# Mutating a minibinder against TATA-box-binding protein

The target was eukaryotic TATA-box-binding protein.

Target sequence: MATKPYCRNLVATVTFNCKLDLKHIANNARNAEYSPKRFSAVIMRIREPHTTALIFSSGKMICTGAKSEDDAWRATRKYAQIIKKLGYGELRHENFQIQNMVGSCDVRFPIRLEGLAANHQCFCTYEPEIFPGLVYRMVKPKVVLLIFVSGKVVVTGAKSRQTIHDAINAIYSILQQFRKP

Starting binder sequence: DNFPKSLKGYKEGNIEYYVDEDGDKVILQKLKEYIIIFILDEKGRSLNAFVFKDSAAVIASNGKVKIKKLTKKERLSSEFYKFLKEFLKKVK

Computed backbone of the complex, before any changes:
């Protein structure tokens, strides 16, 4: 039975549609860091959802570390509220986008990669001399999966947890046909 | 060394953040098995690169994939970063 897929690398973006005084934000917010000689953004954190935000003077923000799109949305709303309370009452939380999600899963059986590549030739790139995993280019959903002999699977190119689940569900029955004894 | 080279990144645990001279955002996540590099440019184009300990990388964007063999010297190098930026520009 496969492990539940989980998100490794969720990146979301938001536009606040106002310019931000980053020194003011860093001086007055808890859990915020700003070292403009080192990095052009304020780094802000919240514990729930556990995330990190990169806040730019242009009013753009990057939110990382959420485990789902709902968590990313909630986190960006919390960051917006923190910034509003610092004198930006007219701040608008706009253009929320999930830019990246990487999913991971373990199907819990080893896989005959050579057989998989031969049988699904048009979807697969398998060059074991260069890379020991198999690259599967799935069409529906449109994602790329990295599949290893161990049964570990990585899904890249997703922008929702549902897409990750759909990709794993679609590949799972195929991988069972190539289970190593 | 930092990646991209010559820029100071912000490092927190296993995650590193960079903004390069073009304004492109770079996020590295260092895991036991591999490093995930995410690049997002100002036009909204993005890629993921999975960099493995055996000096191989798999680069993916919008269904396009490249497997690149890297020497240890090339791993997380300026040359590799330049390759990633060129790959990203070809994504439609």
């Amino acid at each position: 039975m496969a492990t539940k897929p989980y998100c490794r690398n969720l990146v979301a973006t938001v536009t606040f549609n106002c310019k931000l005084d980053l020194k003011h934000i860093a001086n007055n917010a808890r859990n915020a860091e700003y070292s403009p000689k080192r990095f052009s953004a304020v780094i802000m954190r919240i514990r729930e959802p556990h995330t990190t935000a990169l806040i730019f003077s242009s009013g753009k923000m990057i939110c990382t570390g959420a485990k789902s799109e709902d968590d990313a949305w909630r986190a960006t709303r919390k960051y917006a509220q923190i910034i509003k309370k610092l004198g930006y009452g007219e701040l608008r939380h706009e253009n929320f986008q999930i830019q990246n999600m990487v999913g991971s899963c373990d199907v819990r059986f080893p896989i005959r990669l050579e057989g998989l590549a031969a049988n699904h030739q048009c979807f697969c790139t398998y060059e074991p001399e260069i890379f020991p995993g198999l690259v599967y280019r799935m069409v529906k959903p449109k994602v790329v999966l990295l599949i290893f002999v161990s049964g570990k699977v990585v899904v890249t190119g997703a922008k929702s947890r549902q897409t990750i689940h759909d990709a794993i569900n679609a590949i799972y029955s195929i991988l069972q046909q190539f289970r190593k004894p | 060394d930092n990646f991209p080279k010559s820029l100071k990144g912000y490092k927190e645990g296993n995650i590193e953040y960079y903004v390069d001279e073009d304004g492109d955002k770079v996020i590295l996540q260092k895991l036991k098995e591999y490093i995930i590099i995410f690049i997002l440019d100002e036009k909204g184009r993005s890629l993921n690169a999975f960099v493995f300990k055996d000096s191989a990388a798999v680069i993916a964007s919008n269904g396009k994939v490249k497997i690149k063999k890297l020497t240890k010297k090339e791993r997380l190098s300026s040359e590799f970063y330049k390759f990633l930026k060129e790959f990203l520009k070809k994504v439609k």

Nothing was measured in a laboratory: every structure and outcome here was a computed prediction.

1. The first candidate carried N62->Y, in a binder loop where the asparagine only grazed target K142. In the computational screen, this mutation was predicted to weaken binding, so the starting binder remained the parent sequence. The tyrosine also only grazed K142, while binder A56 gained contact with target I130. These contacts did not explain the decline.

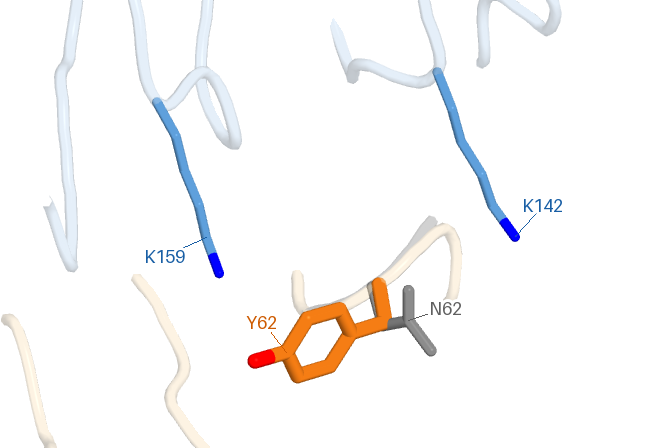
Binder N62->Y with target K142 and K159, showing the old side chain in gray, the new one in orange and target residues in blue. The close-ups each come from a single predicted structure, whose polar contacts are dashed; the description keeps to bonds found in a majority of the models.

2. Next came E12->D in binder strand 1 and I36->Q in strand 4. E12 had packed and formed a salt bridge with target R45 and hydrogen-bonded to target T52, while I36 had rested against target N9. Predicted binding improved, and both mutations entered the parent sequence. D12 kept only the salt bridge, and Q36 hydrogen-bonded to N9, as did binder Q29. Binder E33 also paired with target R8, and binder S55 met target F131. An amide plausibly suited the polar N9 better than a hydrocarbon did, but neither mutation was tested alone.

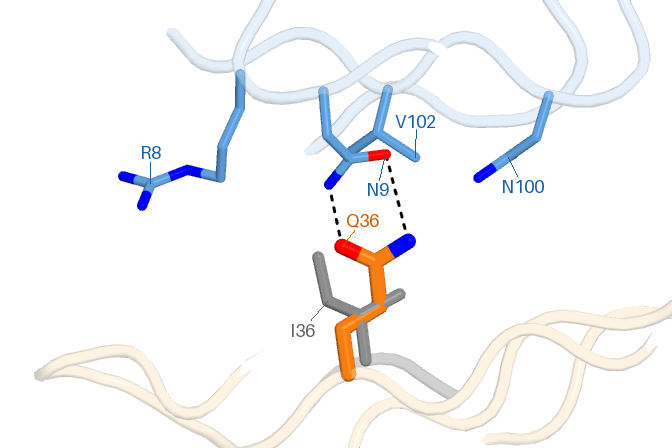
Binder I36->Q with target R8, N9, N100 and V102.

3. Q36->S shortened the binder side chain that hydrogen-bonded to target N9. With serine present, modelled binding appeared diminished, and glutamine stayed. S36 scarcely reached N9, and the hydrogen bonds from binder Q29 to N9 and binder N48 to target T156 disappeared. Polarity without sufficient length was probably not enough.

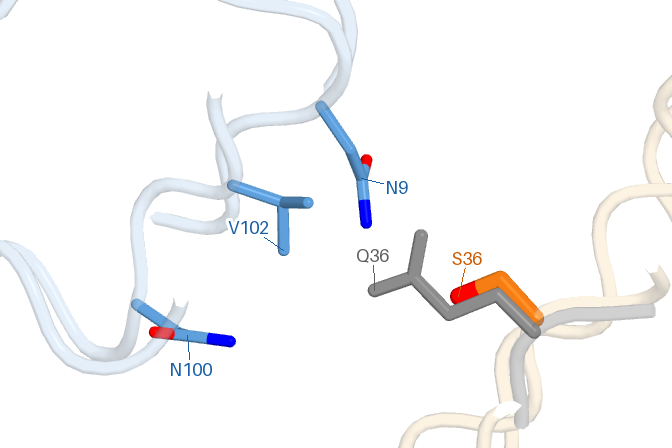
Binder Q36->S with target N9, N100 and V102.

4. S55->E replaced a serine in binder strand 6 that lay against target F131. It was predicted to weaken binding greatly and was discarded. The binder could no longer be placed reliably, leaving no contacts to interpret. A larger, charged side chain may have been costly to bury beside the aromatic ring.

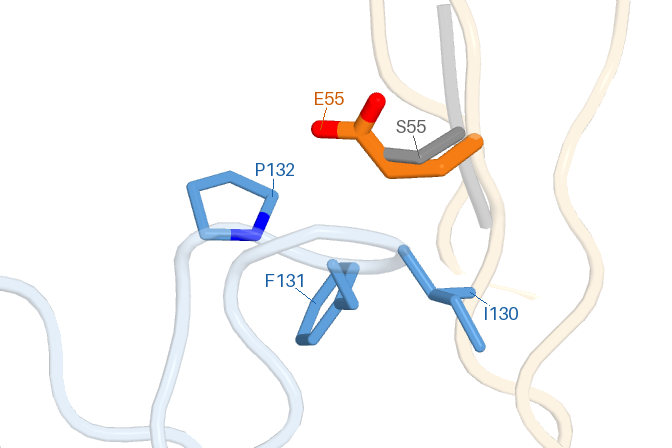
Binder S55->E with target I130, F131 and P132.

5. L31->N and L40->E made two binder leucines polar: one in a loop against target R8, the other in strand 4 against target Q99. Computed binding suffered severely, and neither mutation was kept. No dependable complex emerged. Lost nonpolar packing was a possible cause, though the two effects could not be separated.

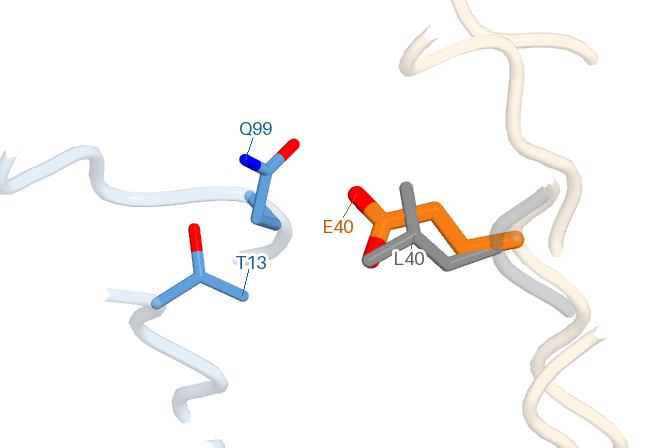
Binder L40->E, laid onto the parent's pose, with target T13 and Q99.

6. Q36->M exchanged the binder amide bonded to target N9 for a nonpolar chain of similar length. Binding appeared diminished in the prediction, so the parent sequence stood. M36 packed against target N9 and V102 without the hydrogen bond. Some contacts formed elsewhere, but binder S55 and A57 lost touch with target F131. Together with the serine result, this suggested that position 36 needed both reach and polarity.

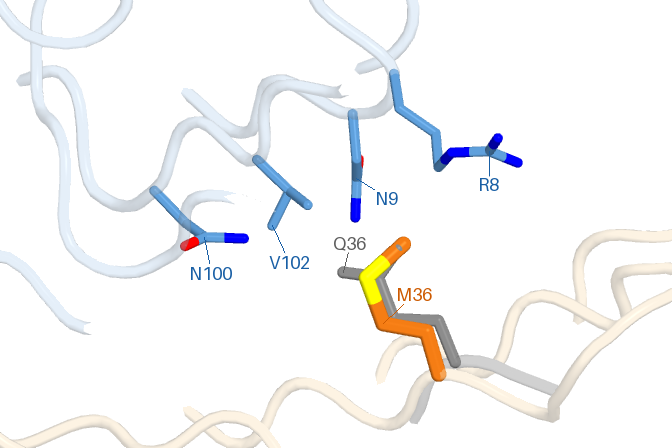
Binder Q36->M with target R8, N9, N100 and V102.

7. F38->V removed a ring in binder strand 4 that covered target V11, Q99 and N100. The screen predicted much weaker binding, and phenylalanine was retained. The candidate's position on the target was uncertain. Valine was probably too small to span the same surface.

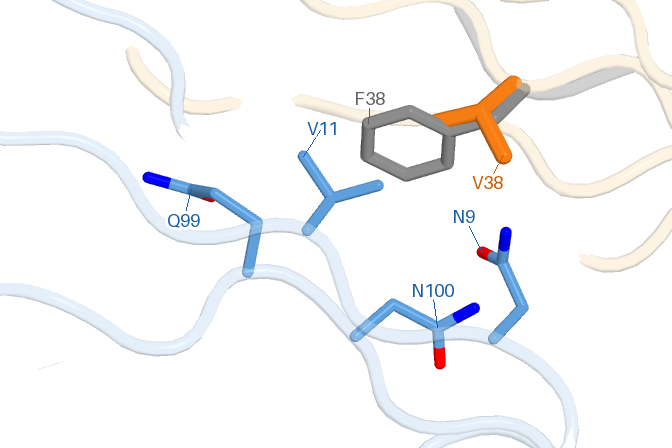
Binder F38->V with target N9, V11, Q99 and N100.

8. Y17->L altered binder strand 2, where tyrosine touched target F39 and L54 and hydrogen-bonded to target T64. Predicted binding suffered heavily, and the mutation was dropped. No trustworthy arrangement of the two proteins was found. Although hydrophobic, leucine lacked both the flat ring and the hydroxyl, either of which may have mattered.

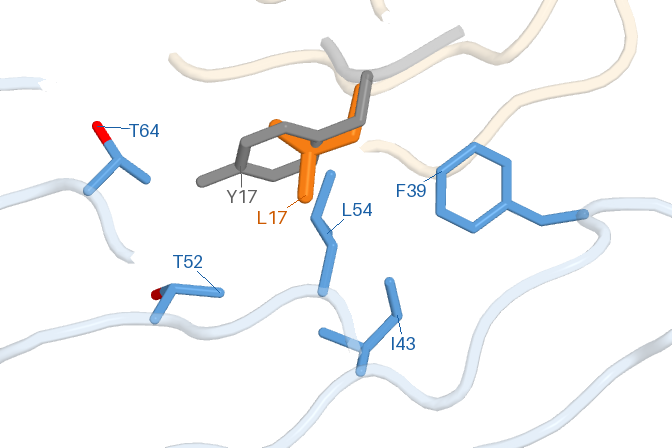
Binder Y17->L with target F39, L54 and T64.

9. Y10->W enlarged a ring in binder strand 1 that lay against target E33, F39 and I43 and hydrogen-bonded to target E33 and R45. Modelled binding appeared essentially unaffected, and the parent sequence kept tyrosine. W10 lost both hydrogen bonds but preserved the packing and added target R38. Its broader surface may have offset the missing bonds.

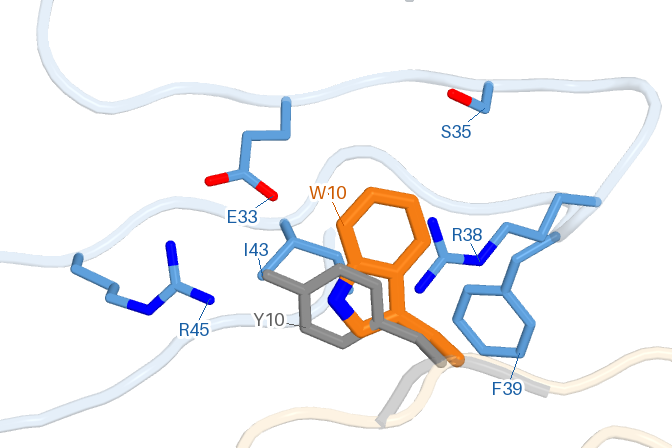
Binder Y10->W with target E33, R38, F39, I43 and R45.

10. This candidate combined F38->V with F52->R. Binder F38 had contacted target V11, Q99 and N100, while F52, in strand 5, had sat against target F131 and F148. The pair was predicted to weaken binding sharply and was set aside, with no reliable structure for the complex. Arginine seemed a poor match for a nonpolar patch, but F38->V had caused a large decline by itself, so the effect of F52->R remained unknown.

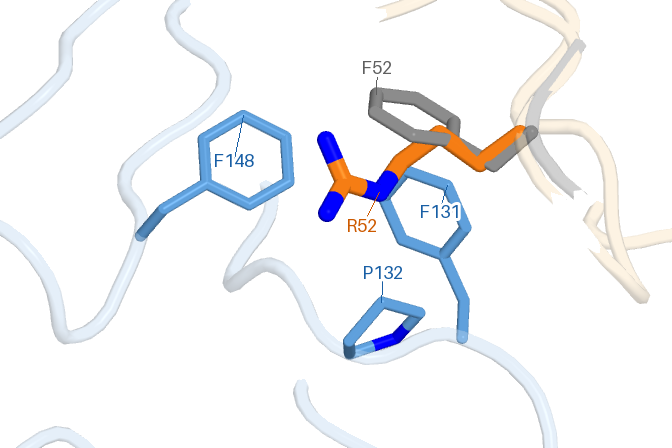
Binder F52->R, laid onto the parent's pose, with target F131, P132 and F148.

11. D54->N neutralized a binder loop residue that had no consistent target contact. Computed binding improved, and this candidate became the parent sequence. N54 only brushed target I130, but hydrogen bonds appeared from binder S55 to the I130 backbone and from binder Y34 to target R8. Other contacts lapsed, including the bond from binder Q36 to target N9. Removing a negative charge near the target segment bearing E127 and E129 may have eased repulsion.

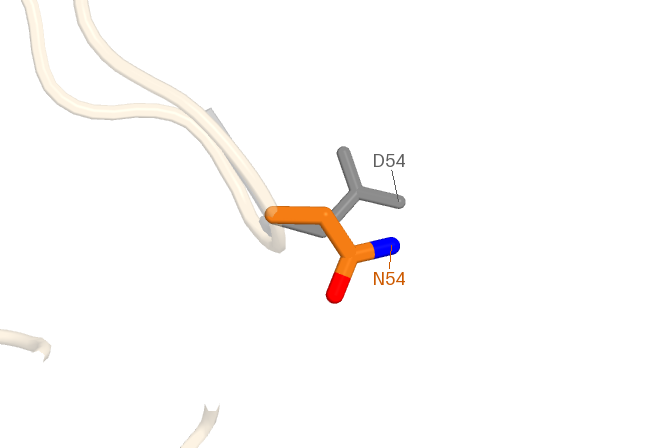
Binder D54->N, with no target residue close enough to be drawn.

12. E33->W and Y34->W placed adjacent tryptophans in a binder loop. Binder E33 had only lightly touched target R8 in this parent, while Y34 had hydrogen-bonded to it. Predicted binding appeared greatly diminished, and both mutations were rejected. The binder had no well-defined placement. Two bulky rings may have crowded the loop or deprived R8 of polar partners, but neither could be blamed individually.

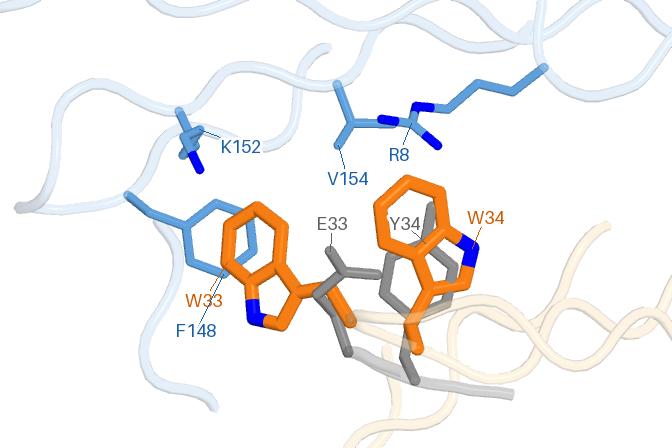
Binder E33->W and Y34->W with target R8, F148, K152 and V154.

13. K25->M removed a charge from binder strand 3, where lysine leaned on target F56 and I62. It was predicted to leave binding about unchanged and was not carried forward. M25 kept I62 and exchanged F56 for target L54. The lysine had probably contributed through its hydrocarbon stem, which methionine could imitate.

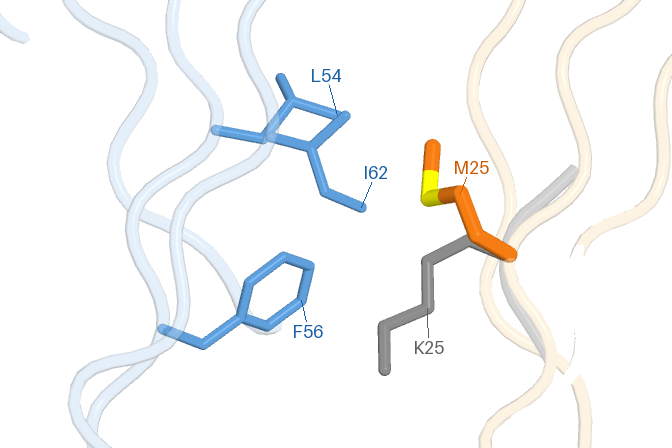
Binder K25->M with target L54, F56 and I62.

14. A56->V added bulk in binder strand 6, where alanine made marginal contact with target F131. Modelled binding suffered, so alanine stayed. Valine engaged F131 no further. Binder S55 lost its bond to the target I130 backbone, while binder I67 and K69 gained contacts along target E127, E129 and I130. The branched side chain may have shifted its neighbors, but the contacts offered no clear explanation.

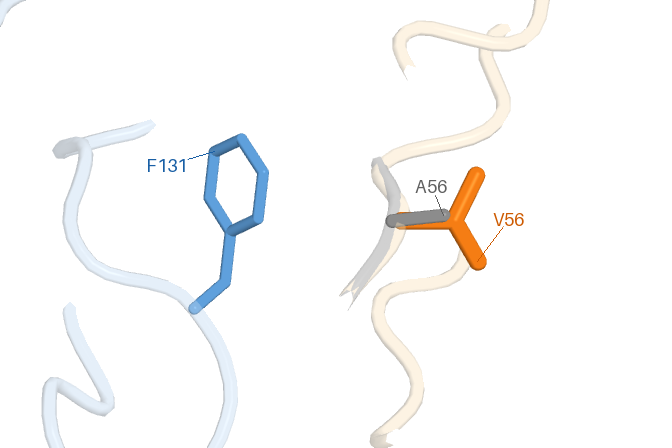
Binder A56->V with target F131.

15. L31->F put an aromatic ring at the binder loop position resting on target R8. In its presence, predicted binding appeared enhanced, and the mutation joined the parent sequence. F31 still lay against R8, possibly benefiting from the attraction between a ring face and arginine's positive charge. Binder Q36 regained its bond to target N9, and binder I67 and K69 contacted target E127 and E129, respectively. Hydrogen bonds to the target backbone at K37 and I130 were lost.

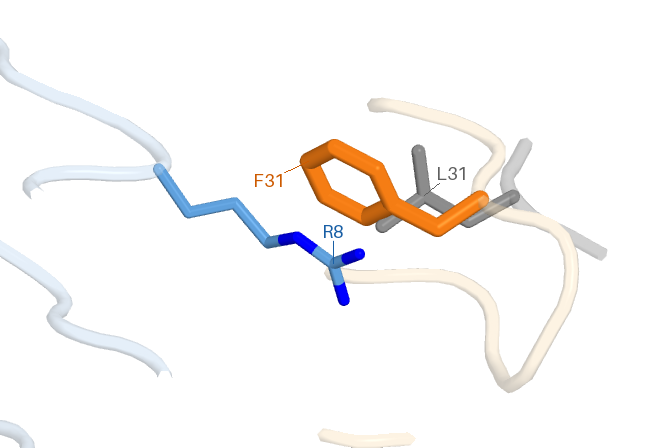
Binder L31->F with target R8.

16. F50->W enlarged a ring in binder strand 5 that sat among target V102, L146, V154 and T156. The screen predicted far weaker binding, and phenylalanine was kept. W50 touched the same residues, yet binder A57 lost target L146, binder E33 lost its salt bridge to target R8, and binder K69 lost its bond to the target E129 backbone. Binder S55 did gain contact with target I130. The larger ring probably overfilled its site and unsettled the surrounding interface.

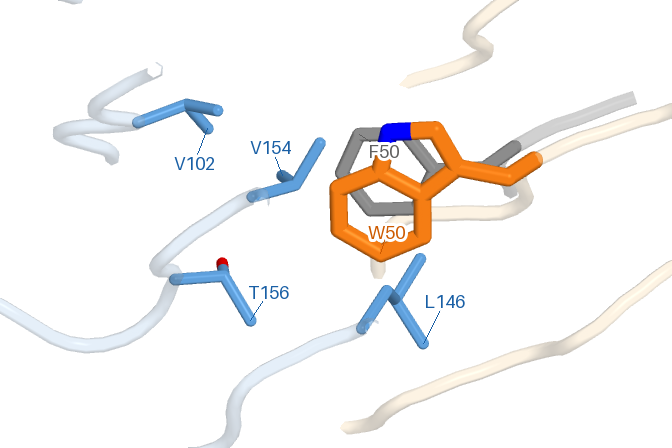
Binder F50->W with target V102, L146, V154 and T156.

17. E33->W was paired with A57->Y. Binder E33 had formed a salt bridge with target R8, and A57, in strand 6, had nestled against target F131 and L146. Computed binding suffered greatly, and neither mutation was adopted. The complex could not be modelled with confidence. Crowding at position 57 or loss of the charge pair could have been responsible, but neither mutation was tried alone.

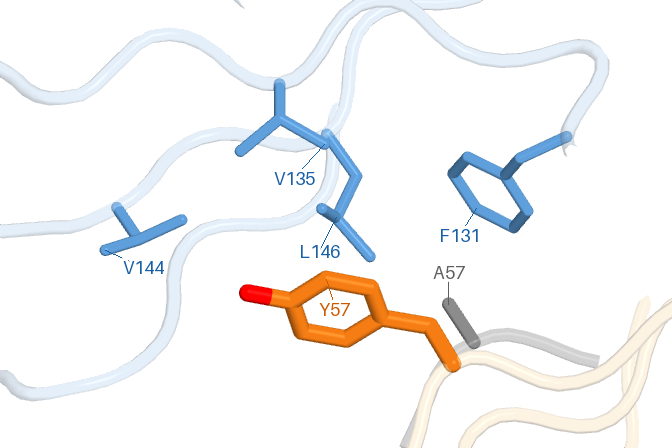
Binder A57->Y with target F131, V135, V144 and L146.

The best design was candidate 15, which carried E12->D, L31->F, I36->Q and D54->N and was predicted to bind far better than the starting binder.

Final binder sequence: DNFPKSLKGYKDGNIEYYVDEDGDKVILQKFKEYIQIFILDEKGRSLNAFVFKNSAAVIASNGKVKIKKLTKKERLSSEFYKFLKEFLKKVK

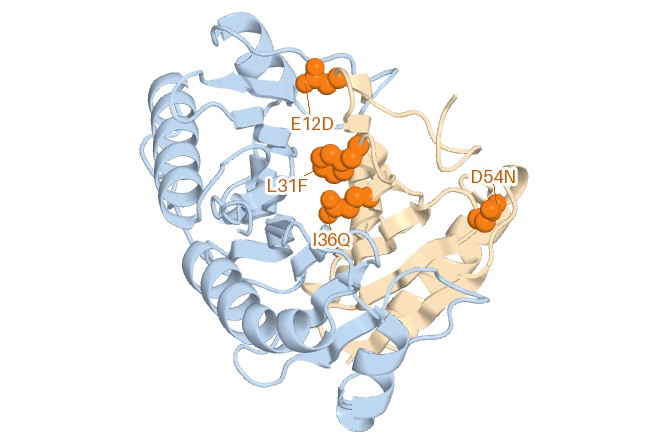
The final complex, with the target in pale blue, the binder in pale orange and the side chains that differ from the start as orange spheres.

Overall, the predictions favored well-fitted aromatic rings against the target's strands and nearby loops: binder Y17 at target F39, L54 and T64, binder F38 at target V11, Q99 and N100, and binder F50 at target V102, L146, V154 and T156. Binder F52, S55 and A57 gathered around target F131. Near target R8 and N9, the favored binder side chains were a ring at position 31 and a long amide at 36, accompanied by an acid at 33 and tyrosine at 34. Either acid at binder position 12 paired with target R45, and a neutral amide was preferred to an acid at binder position 54. Binder position 10 tolerated tryptophan, and 25 tolerated methionine.

Within the binder, the predictions argued against replacing Y17 or F38 with smaller aliphatic residues, enlarging F50, placing glutamate at 55, or adding bulk at 56 or 62. Polar replacements at 31 and 40 and large rings at 33, 34 and 57 were also disfavored, though only in paired mutations.